# Reshaping a nanobody against a ferredoxin domain

The starting design is a nanobody that lies across a helix and a neighbouring strand of its target, a (2Fe-2S) ferredoxin domain-containing protein from Eubacteriales. All structures and outcomes here are computed predictions, not laboratory measurements.

Target sequence: MEISVCVGSSCFLRGAPQVLEALQREIASHRLEQKVILKGSFCLNSCTRGVTVVLDQQVFTGVLPEAVPELFLSHVLAKLALQ

Starting nanobody: QVQLQESGGGLVQAGGSLRLSCAASGGTGFIFRMAWFRQAPGKAREFAAGISYLGSIIDYEDSVKGRFTISRDNAKNTMYLQMNSLKPEDTAVYYCAAQSLDRITPRREEDLYAYWGKGTQVTVSS

Co-folded model of the target and the binder:
Amino acid sequence: MEISVCVGSSCFLRGAPQVLEALQREIASHRLEQKVILKGSFCLNSCTRGVTVVLDQQVFTGVLPEAVPELFLSHVLAKLALQ
Amino acid sequence: QVQLQESGGGLVQAGGSLRLSCAASGGTGFIFRMAWFRQAPGKAREFAAGISYLGSIIDYEDSVKGRFTISRDNAKNTMYLQMNSLKPEDTAVYYCAAQSLDRITPRREEDLYAYWGKGTQVTVSS
């Protein structure tokens, strides 16, 4: 499974570093370092209300750092449980 | 391209302290993770310590836990390694490394670090 976070100028100002650290913490706490690839990208869409995150080809806009644990549960853990 | 320059290496007696610095320059991009690797004479280069951009995710190799403290000053684009209670076994070339954004997990593997300094020698004598 692959997770991409927009790190372009707009997303950086809206909390991309915080979202990356929150995602890395979720991956570590669930011991998923071997199953989940986390990366940054400069070529994502605009981040007008938060950070753009792509989870396994699904695009999520407006992601805030505090929303990451719920997003991870519903779209990462749930998908890995079906495998 | 990101350029990394280490400083602060040298000769110190066992039980002593050193502080290493790594200044990053030349790149225009965001550096999420920086790390220190070390290579003892005749050994493979190994992970010593790593730190995320905000400092909330810190990793230490077991043999340095409690003695080494990694930190980072993003305003100066500089990472630090405070090395206390040094032992002869800590003698190595210490390399600063910076992660590319192409793969941020796992956190300790050498292959995840795209940018490297030239290294600074640390020698711990009895």

Numbering runs sequentially along each chain, without an antibody scheme. In CDR1, F30 rests on a hydrophobic patch made of target V7, F12, P17 and L20. CDR2 covers the helix and surrounds target E21 with hydrogen bonds. In CDR3, L101 and I104 pair their backbones with those of target G40 and L38 in the strand.

Each step makes substitutions in the baseline, the best design so far, and is compared with it.

## Step 1: I57T/P106G

Binder I57 lies against target E21, Q24 and R25 on the helix, while P106 in CDR3 meets target E33. The I57T/P106G variant is predicted to bind worse, so the baseline stays.

Both smaller residues only graze their former partners. Isoleucine may be needed to cover the carbon stems of the helix's polar side chains, though glycine could also loosen CDR3.

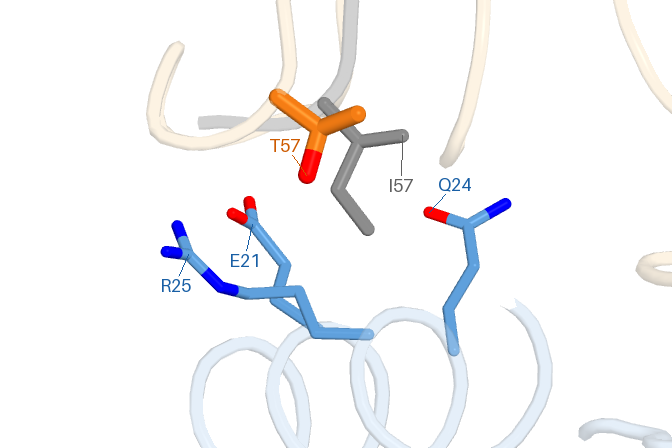
I57T is shown beside target E21, Q24 and R25, with the old side chain gray, the new one orange and target residues blue. Dashes in these pictures mark polar contacts in a single prediction; only those that persist from model to model count as bonds in the text.

## Step 2: D102K

Binder D102, in CDR3, only brushes target K39. Against the baseline, D102K loses heavily on predicted affinity and is dropped.

The variant has no reliably modelled position on the target. Repulsion between the new lysine and K39 is a plausible cause, since charges interact even without close contact.

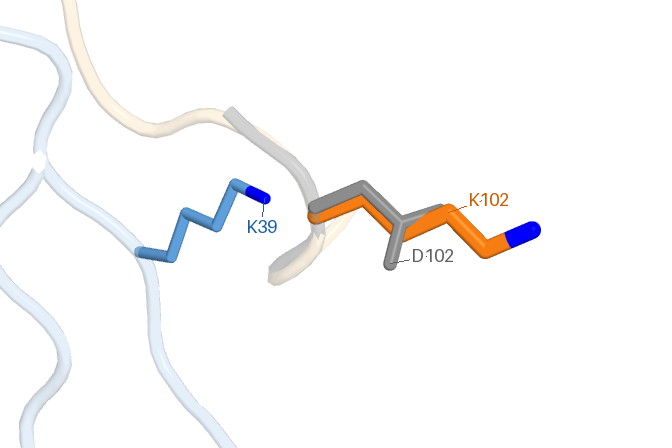
D102K is shown beside target K39.

## Step 3: Y53W/P106T

Binder Y53 in CDR2 leans on target F12 and P17, and its backbone hydrogen-bonds to E21. Binder P106 touches target E33. Computed affinity following Y53W/P106T turns out higher, making this the new baseline.

W53 keeps the same partners, and its larger ring may cover them better. T106 makes only light contact, while binder R107 gains a hydrogen bond to target Q34 and binder S56 loses its backbone bond to E21. Either substitution could supply the gain.

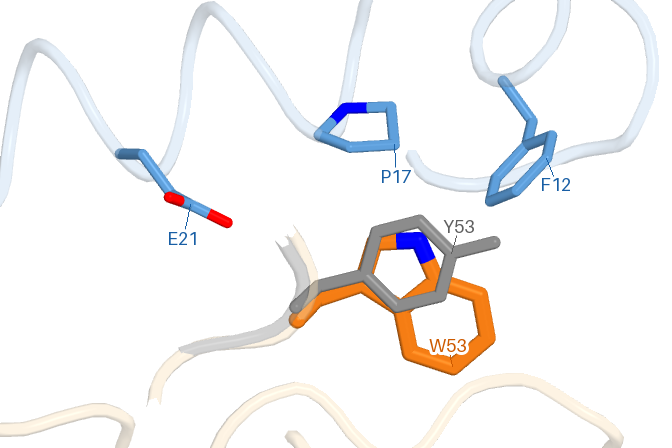
Y53W is shown with target F12, P17 and E21.

## Step 4: S52W/L54Y

In CDR2, S52 hydrogen-bonds to target E21, and L54 nestles against target P17, Q18 and E21. What S52W/L54Y does to modelled binding is reduce it sharply, so neither is kept.

No dependable arrangement of the complex emerges. Tryptophan removes the serine hydroxyl, and the added rings probably crowd a loop that already sits close to the helix.

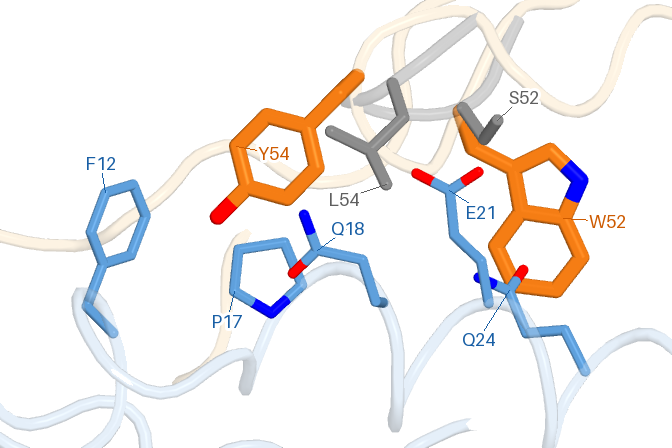
S52W/L54Y is laid onto the baseline's pose, near target F12, P17, Q18, E21 and Q24.

## Step 5: F30V/S56V

Binder F30 spans target V7, F12, P17 and L20, while S56 hydrogen-bonds to target E21 and R25. After F30V/S56V, the binder is expected to show a large loss in affinity, and the baseline stands.

V30 reaches only F12, and V56 touches E21 without the serine's hydrogen bonds. Valine seems too short for the first site and too nonpolar for the second, though their shares of the loss are unknown.

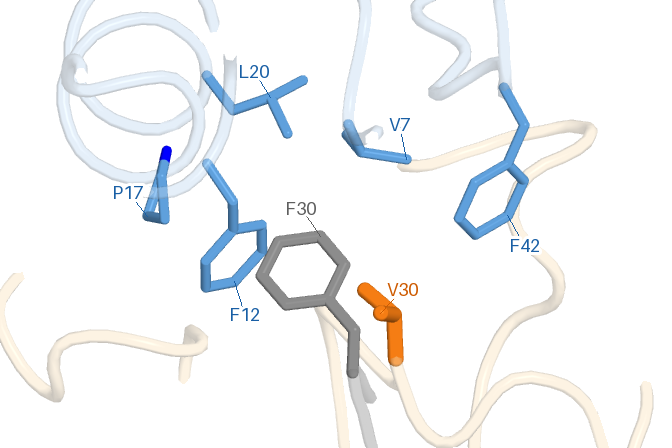
F30V is shown with target V7, F12, P17, L20 and F42.

## Step 6: R103Y

Binder R103 in CDR3 rests on target I37 in the strand. The R103Y variant is predicted to bind about equally and is not adopted.

Y103 still covers I37 and adds a hydrogen bond to the backbone of target E33, but binder R107 loses its bond to target Q34. The gain and loss may cancel.

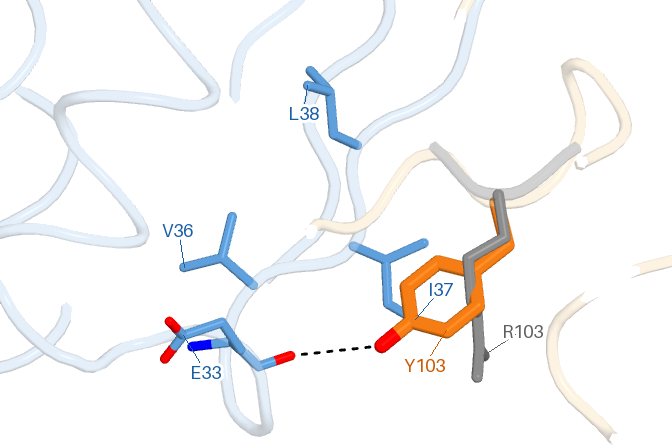
R103Y is shown with target E33, V36, I37 and L38.

## Step 7: F32Y/L101D

Binder F32 in CDR1 contacts target P17, L20, E21 and Q24. L101 lies against target V7, G40 and F42. Against the baseline, F32Y/L101D loses by a wide margin on computed affinity and is discarded.

The binder's placement becomes uncertain. Burying a charged aspartate beside valine and phenylalanine is likely costly, and the tyrosine hydroxyl may also fit poorly against the helix.

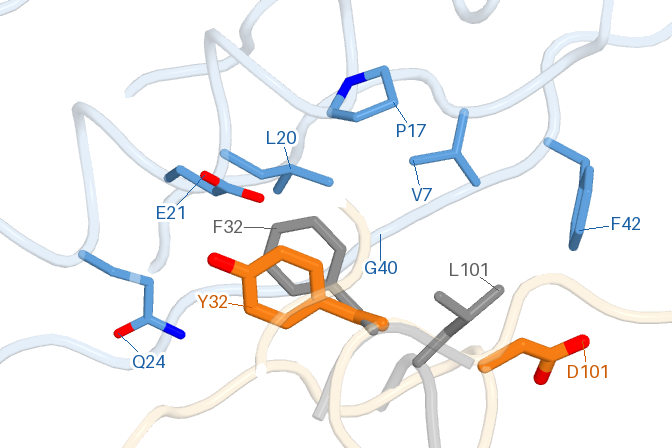
F32Y/L101D is shown with target V7, P17, L20, E21, Q24, G40 and F42.

## Step 8: F32Y/L54N

Binder F32 and L54 both face the target helix, sharing P17 and E21 as partners. Predicted affinity following F32Y/L54N turns out much lower, leaving the baseline in place.

Again the complex cannot be modelled with confidence. Asparagine may be too polar to replace leucine over P17. F32Y is common to this loss and the previous one, which makes it suspect without isolating its effect.

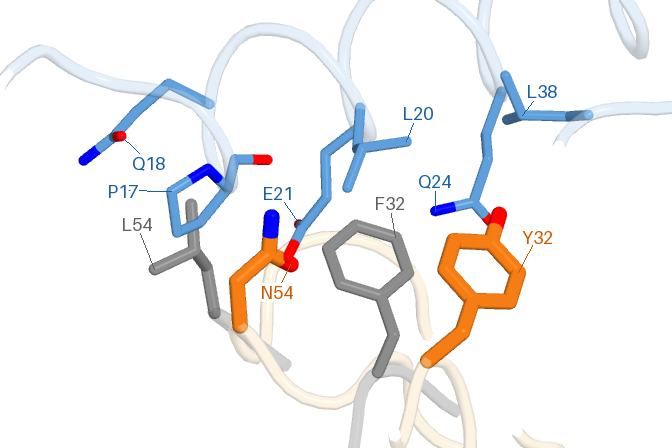
F32Y/L54N is laid onto the baseline's pose, near target P17, Q18, L20, E21, Q24 and L38.

## Step 9: I57Y/D102G

Binder I57 covers target E21, Q24 and R25, while D102 skims target I37, L38 and K39. The expected effect of I57Y/D102G is to reduce binding greatly, so it is set aside.

There is no trustworthy pose from which to read contacts. Tyrosine could be too bulky against the helix, or glycine could make the strand-pairing part of CDR3 too flexible.

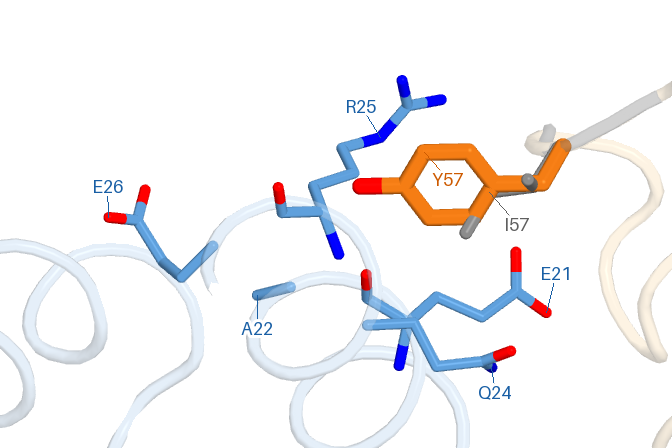
I57Y is laid onto the baseline's pose, near target E21, A22, Q24, R25 and E26.

## Step 10: T28I/S56R

Binder T28 in CDR1 touches target F42, and S56 hydrogen-bonds to target E21 and R25. After T28I/S56R, the binder shows a predicted loss in affinity, and the baseline holds.

I28 has no lasting contact, R56 only grazes its partners, and binder R103 leaves target I37. Arginine might seem a match for E21, but it is probably too long here and brings positive charge near R25.

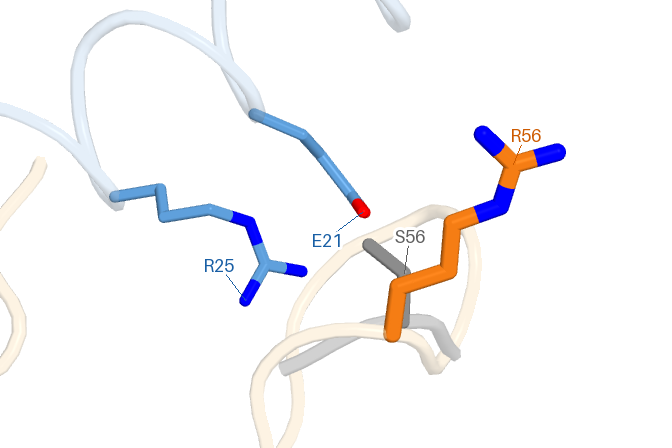
S56R is shown with target E21 and R25.

## Step 11: L101Y/R107K

In CDR3, L101 meets target V7, G40 and F42, while R107 touches target E33 and hydrogen-bonds to Q34. The L101Y/R107K variant is modelled as binding worse and is not kept.

Y101 retains the G40 backbone bond and the F42 contact but loses V7. K107 keeps only E33. Binder T106 settles against target Q24, while R103 loses target I37. Leucine may fit this hydrophobic corner better than a flat ring does.

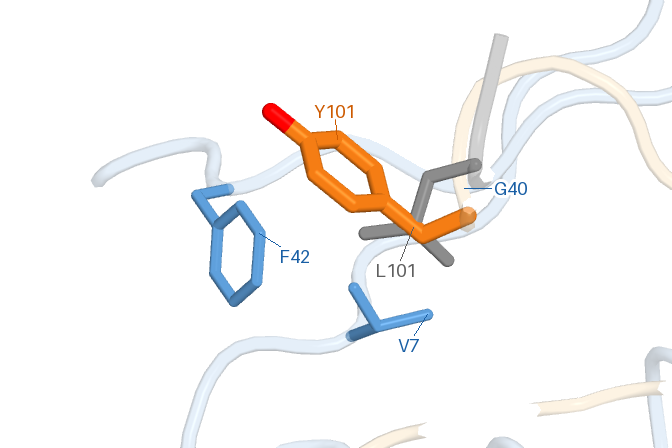
L101Y is shown with target V7, G40 and F42.

## Step 12: S52T/R107N

Binder S52 hydrogen-bonds to target E21, and R107 reaches target E33 and Q34 in a loop. Against the baseline, S52T/R107N loses on predicted affinity and is dropped.

T52 preserves the E21 bond, whereas N107 has no stable contact. Binder T105 and T106 gain contacts with target Q24. Releasing the target loop may contribute to the loss, as may crowding from threonine's extra methyl group.

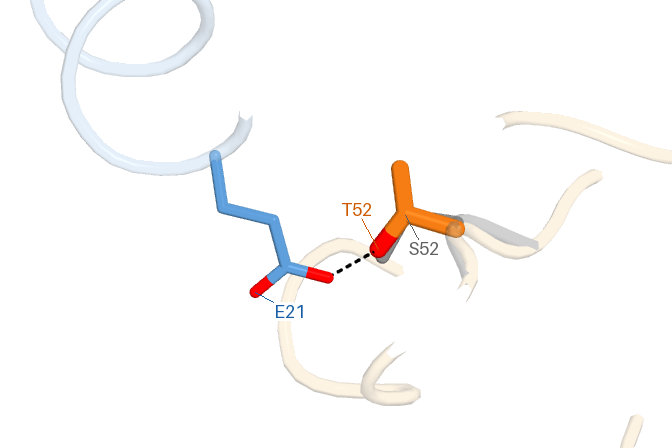
S52T is shown with target E21.

## Step 13: L54M/D102S

Binder L54 sits against target P17, Q18 and E21, and D102 lightly touches the target strand. Modelled affinity following L54M/D102S turns out far lower, so the baseline remains.

The pose is too uncertain for contacts to explain the result. Methionine is hydrophobic too, so leucine's branched shape may matter, but D102S could also be responsible.

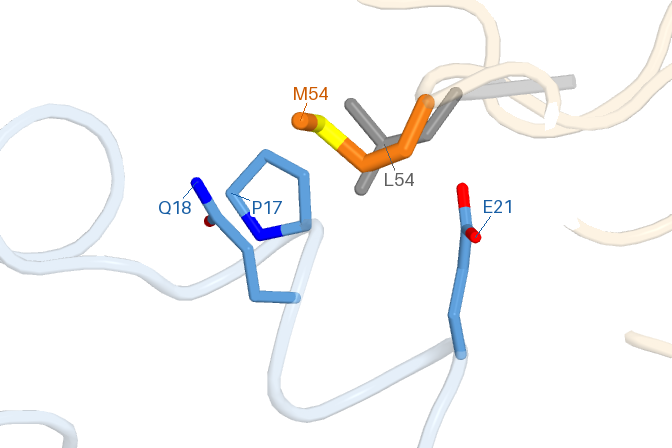
L54M is shown with target P17, Q18 and E21.

## Step 14: I31T/E110P

Neither I31 in CDR1 nor E110 in CDR3 consistently touches the target. What I31T/E110P does to predicted binding is improve it, and both substitutions join the baseline.

T31 and P110 also lack persistent target partners, so contacts do not explain the gain. An indirect effect on loop shape is possible, since proline restricts backbone motion.

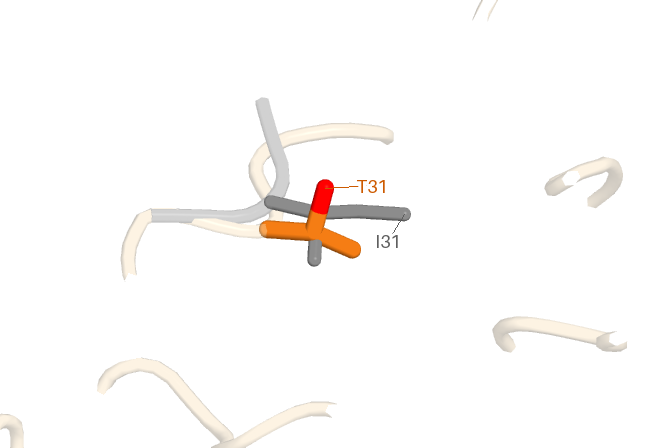
I31T is shown with no target residue close enough to draw.

## Step 15: F32P

In the current baseline, binder F32 lies on target V7, F12, P17 and L20. After F32P, the binder is expected to show a gain in affinity, and this variant becomes the baseline.

P32 itself makes no sustained contact, but binder F30 picks up target L20 and binder I104 picks up target K39. Removing the ring may leave more of the patch to F30, or proline may hold CDR1 in a useful shape.

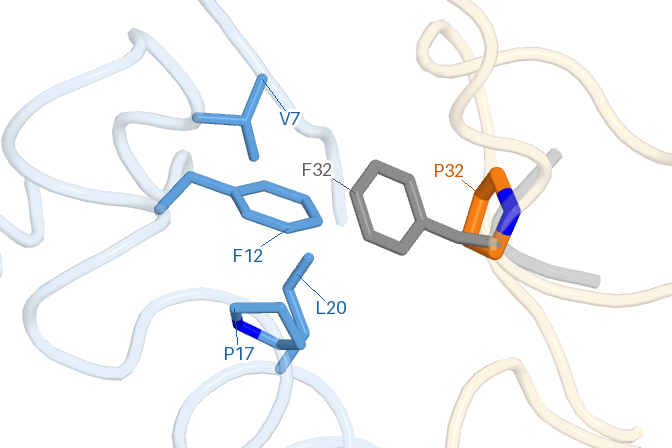
F32P is shown with target V7, F12, P17 and L20.

## Step 16: F30Y/R107S

Binder F30 covers target V7, F12 and L20, while R107 rests on target E33 and Q34. The F30Y/R107S variant is predicted to bind about equally, so the baseline is unchanged.

Y30 keeps the patch and adds target P17. S107 disengages, while binder R103 gains a hydrogen bond to the E33 backbone. Another aromatic ring appears acceptable at position 30, and the new contacts may offset the missing arginine.

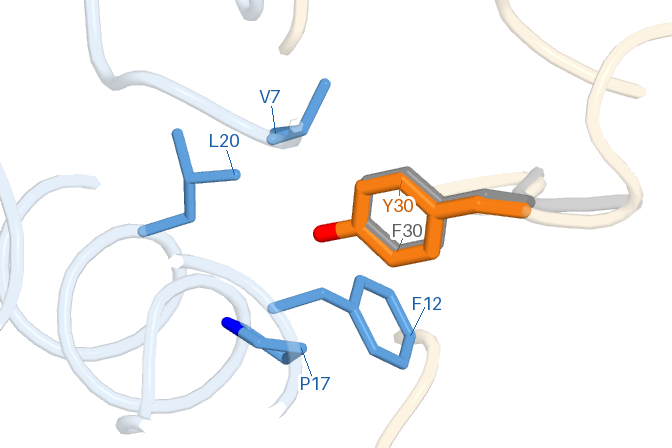
F30Y is shown with target V7, F12, P17 and L20.

## Step 17: D102Q

Binder D102 makes glancing contact with target I37, L38 and K39. Against the baseline, D102Q ties on computed affinity and is not carried forward.

Q102 touches the same residues just as lightly. A negative charge therefore seems unnecessary, which suggests that D102K suffers from adding lysine more than from removing aspartate.

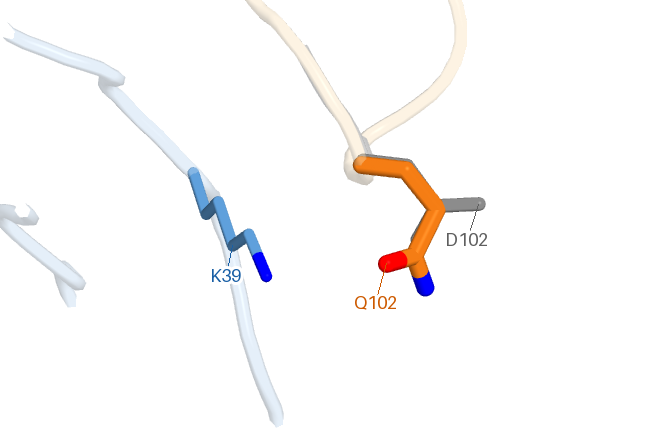
D102Q is shown beside target K39.

## Step 18: I57V/I104Q

Binder I57 lies along target E21, Q24 and R25. I104 bridges target L20 and Q24 on the helix and L38 and K39 on the strand. Predicted affinity following I57V/I104Q turns out far lower, and the pair is discarded.

V57 retains only R25, and Q104 only L38, including the backbone bond. Contacts shift across CDR1 and CDR2, with binder W53 losing target F12 and P17. Reduced hydrophobic bulk at either site may unsettle the whole interface.

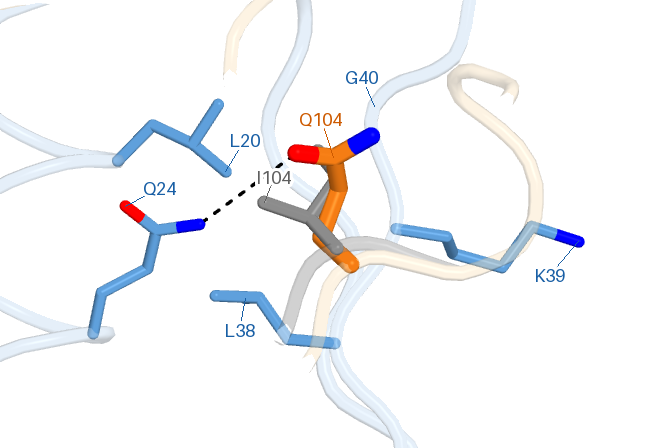
I104Q is shown with target L20, Q24, L38, K39 and G40.

## The resulting design

The best design is the baseline from step 15, carrying I31T/F32P/Y53W/P106T/E110P. It is predicted to bind far better than the start, with a confidently modelled interface.

Final sequence: QVQLQESGGGLVQAGGSLRLSCAASGGTGFTPRMAWFRQAPGKAREFAAGISWLGSIIDYEDSVKGRFTISRDNAKNTMYLQMNSLKPEDTAVYYCAAQSLDRITTRREPDLYAYWGKGTQVTVSS

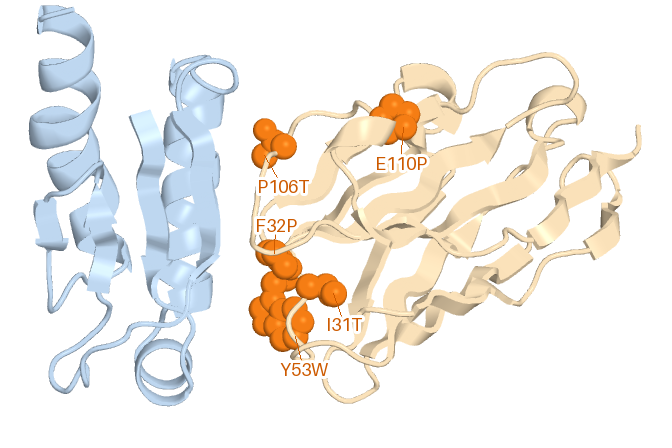
The final complex is shown with the target pale blue, the binder pale orange and side chains that differ from the start as orange spheres.

## What this target wants from a binder

The predictions favor aromatic side chains at binder positions 30 and 53, over the hydrophobic patch around target F12. Along the helix, they favor small hydrogen-bonding serines at 52 and 56 facing target E21, beside branched, hydrophobic L54 and I57. Along the strand, they favor L101 and I104, which combine backbone pairing with hydrophobic contact.

More contact is not always better: proline outperforms a well-connected phenylalanine at binder position 32, and the T31/P110 pair helps without steadily touching the target. Position 103 accepts tyrosine and 102 accepts glutamine, while R107 appears replaceable in some settings.

The clearest thing to avoid is lysine at binder position 102, near target K39. With less certainty, because the substitutions come in pairs, the predictions also disfavor tyrosine at 32, bulky residues at 52 and 56, replacing L54 or I57, shrinking F30, and putting polar or charged side chains at 101 and 104.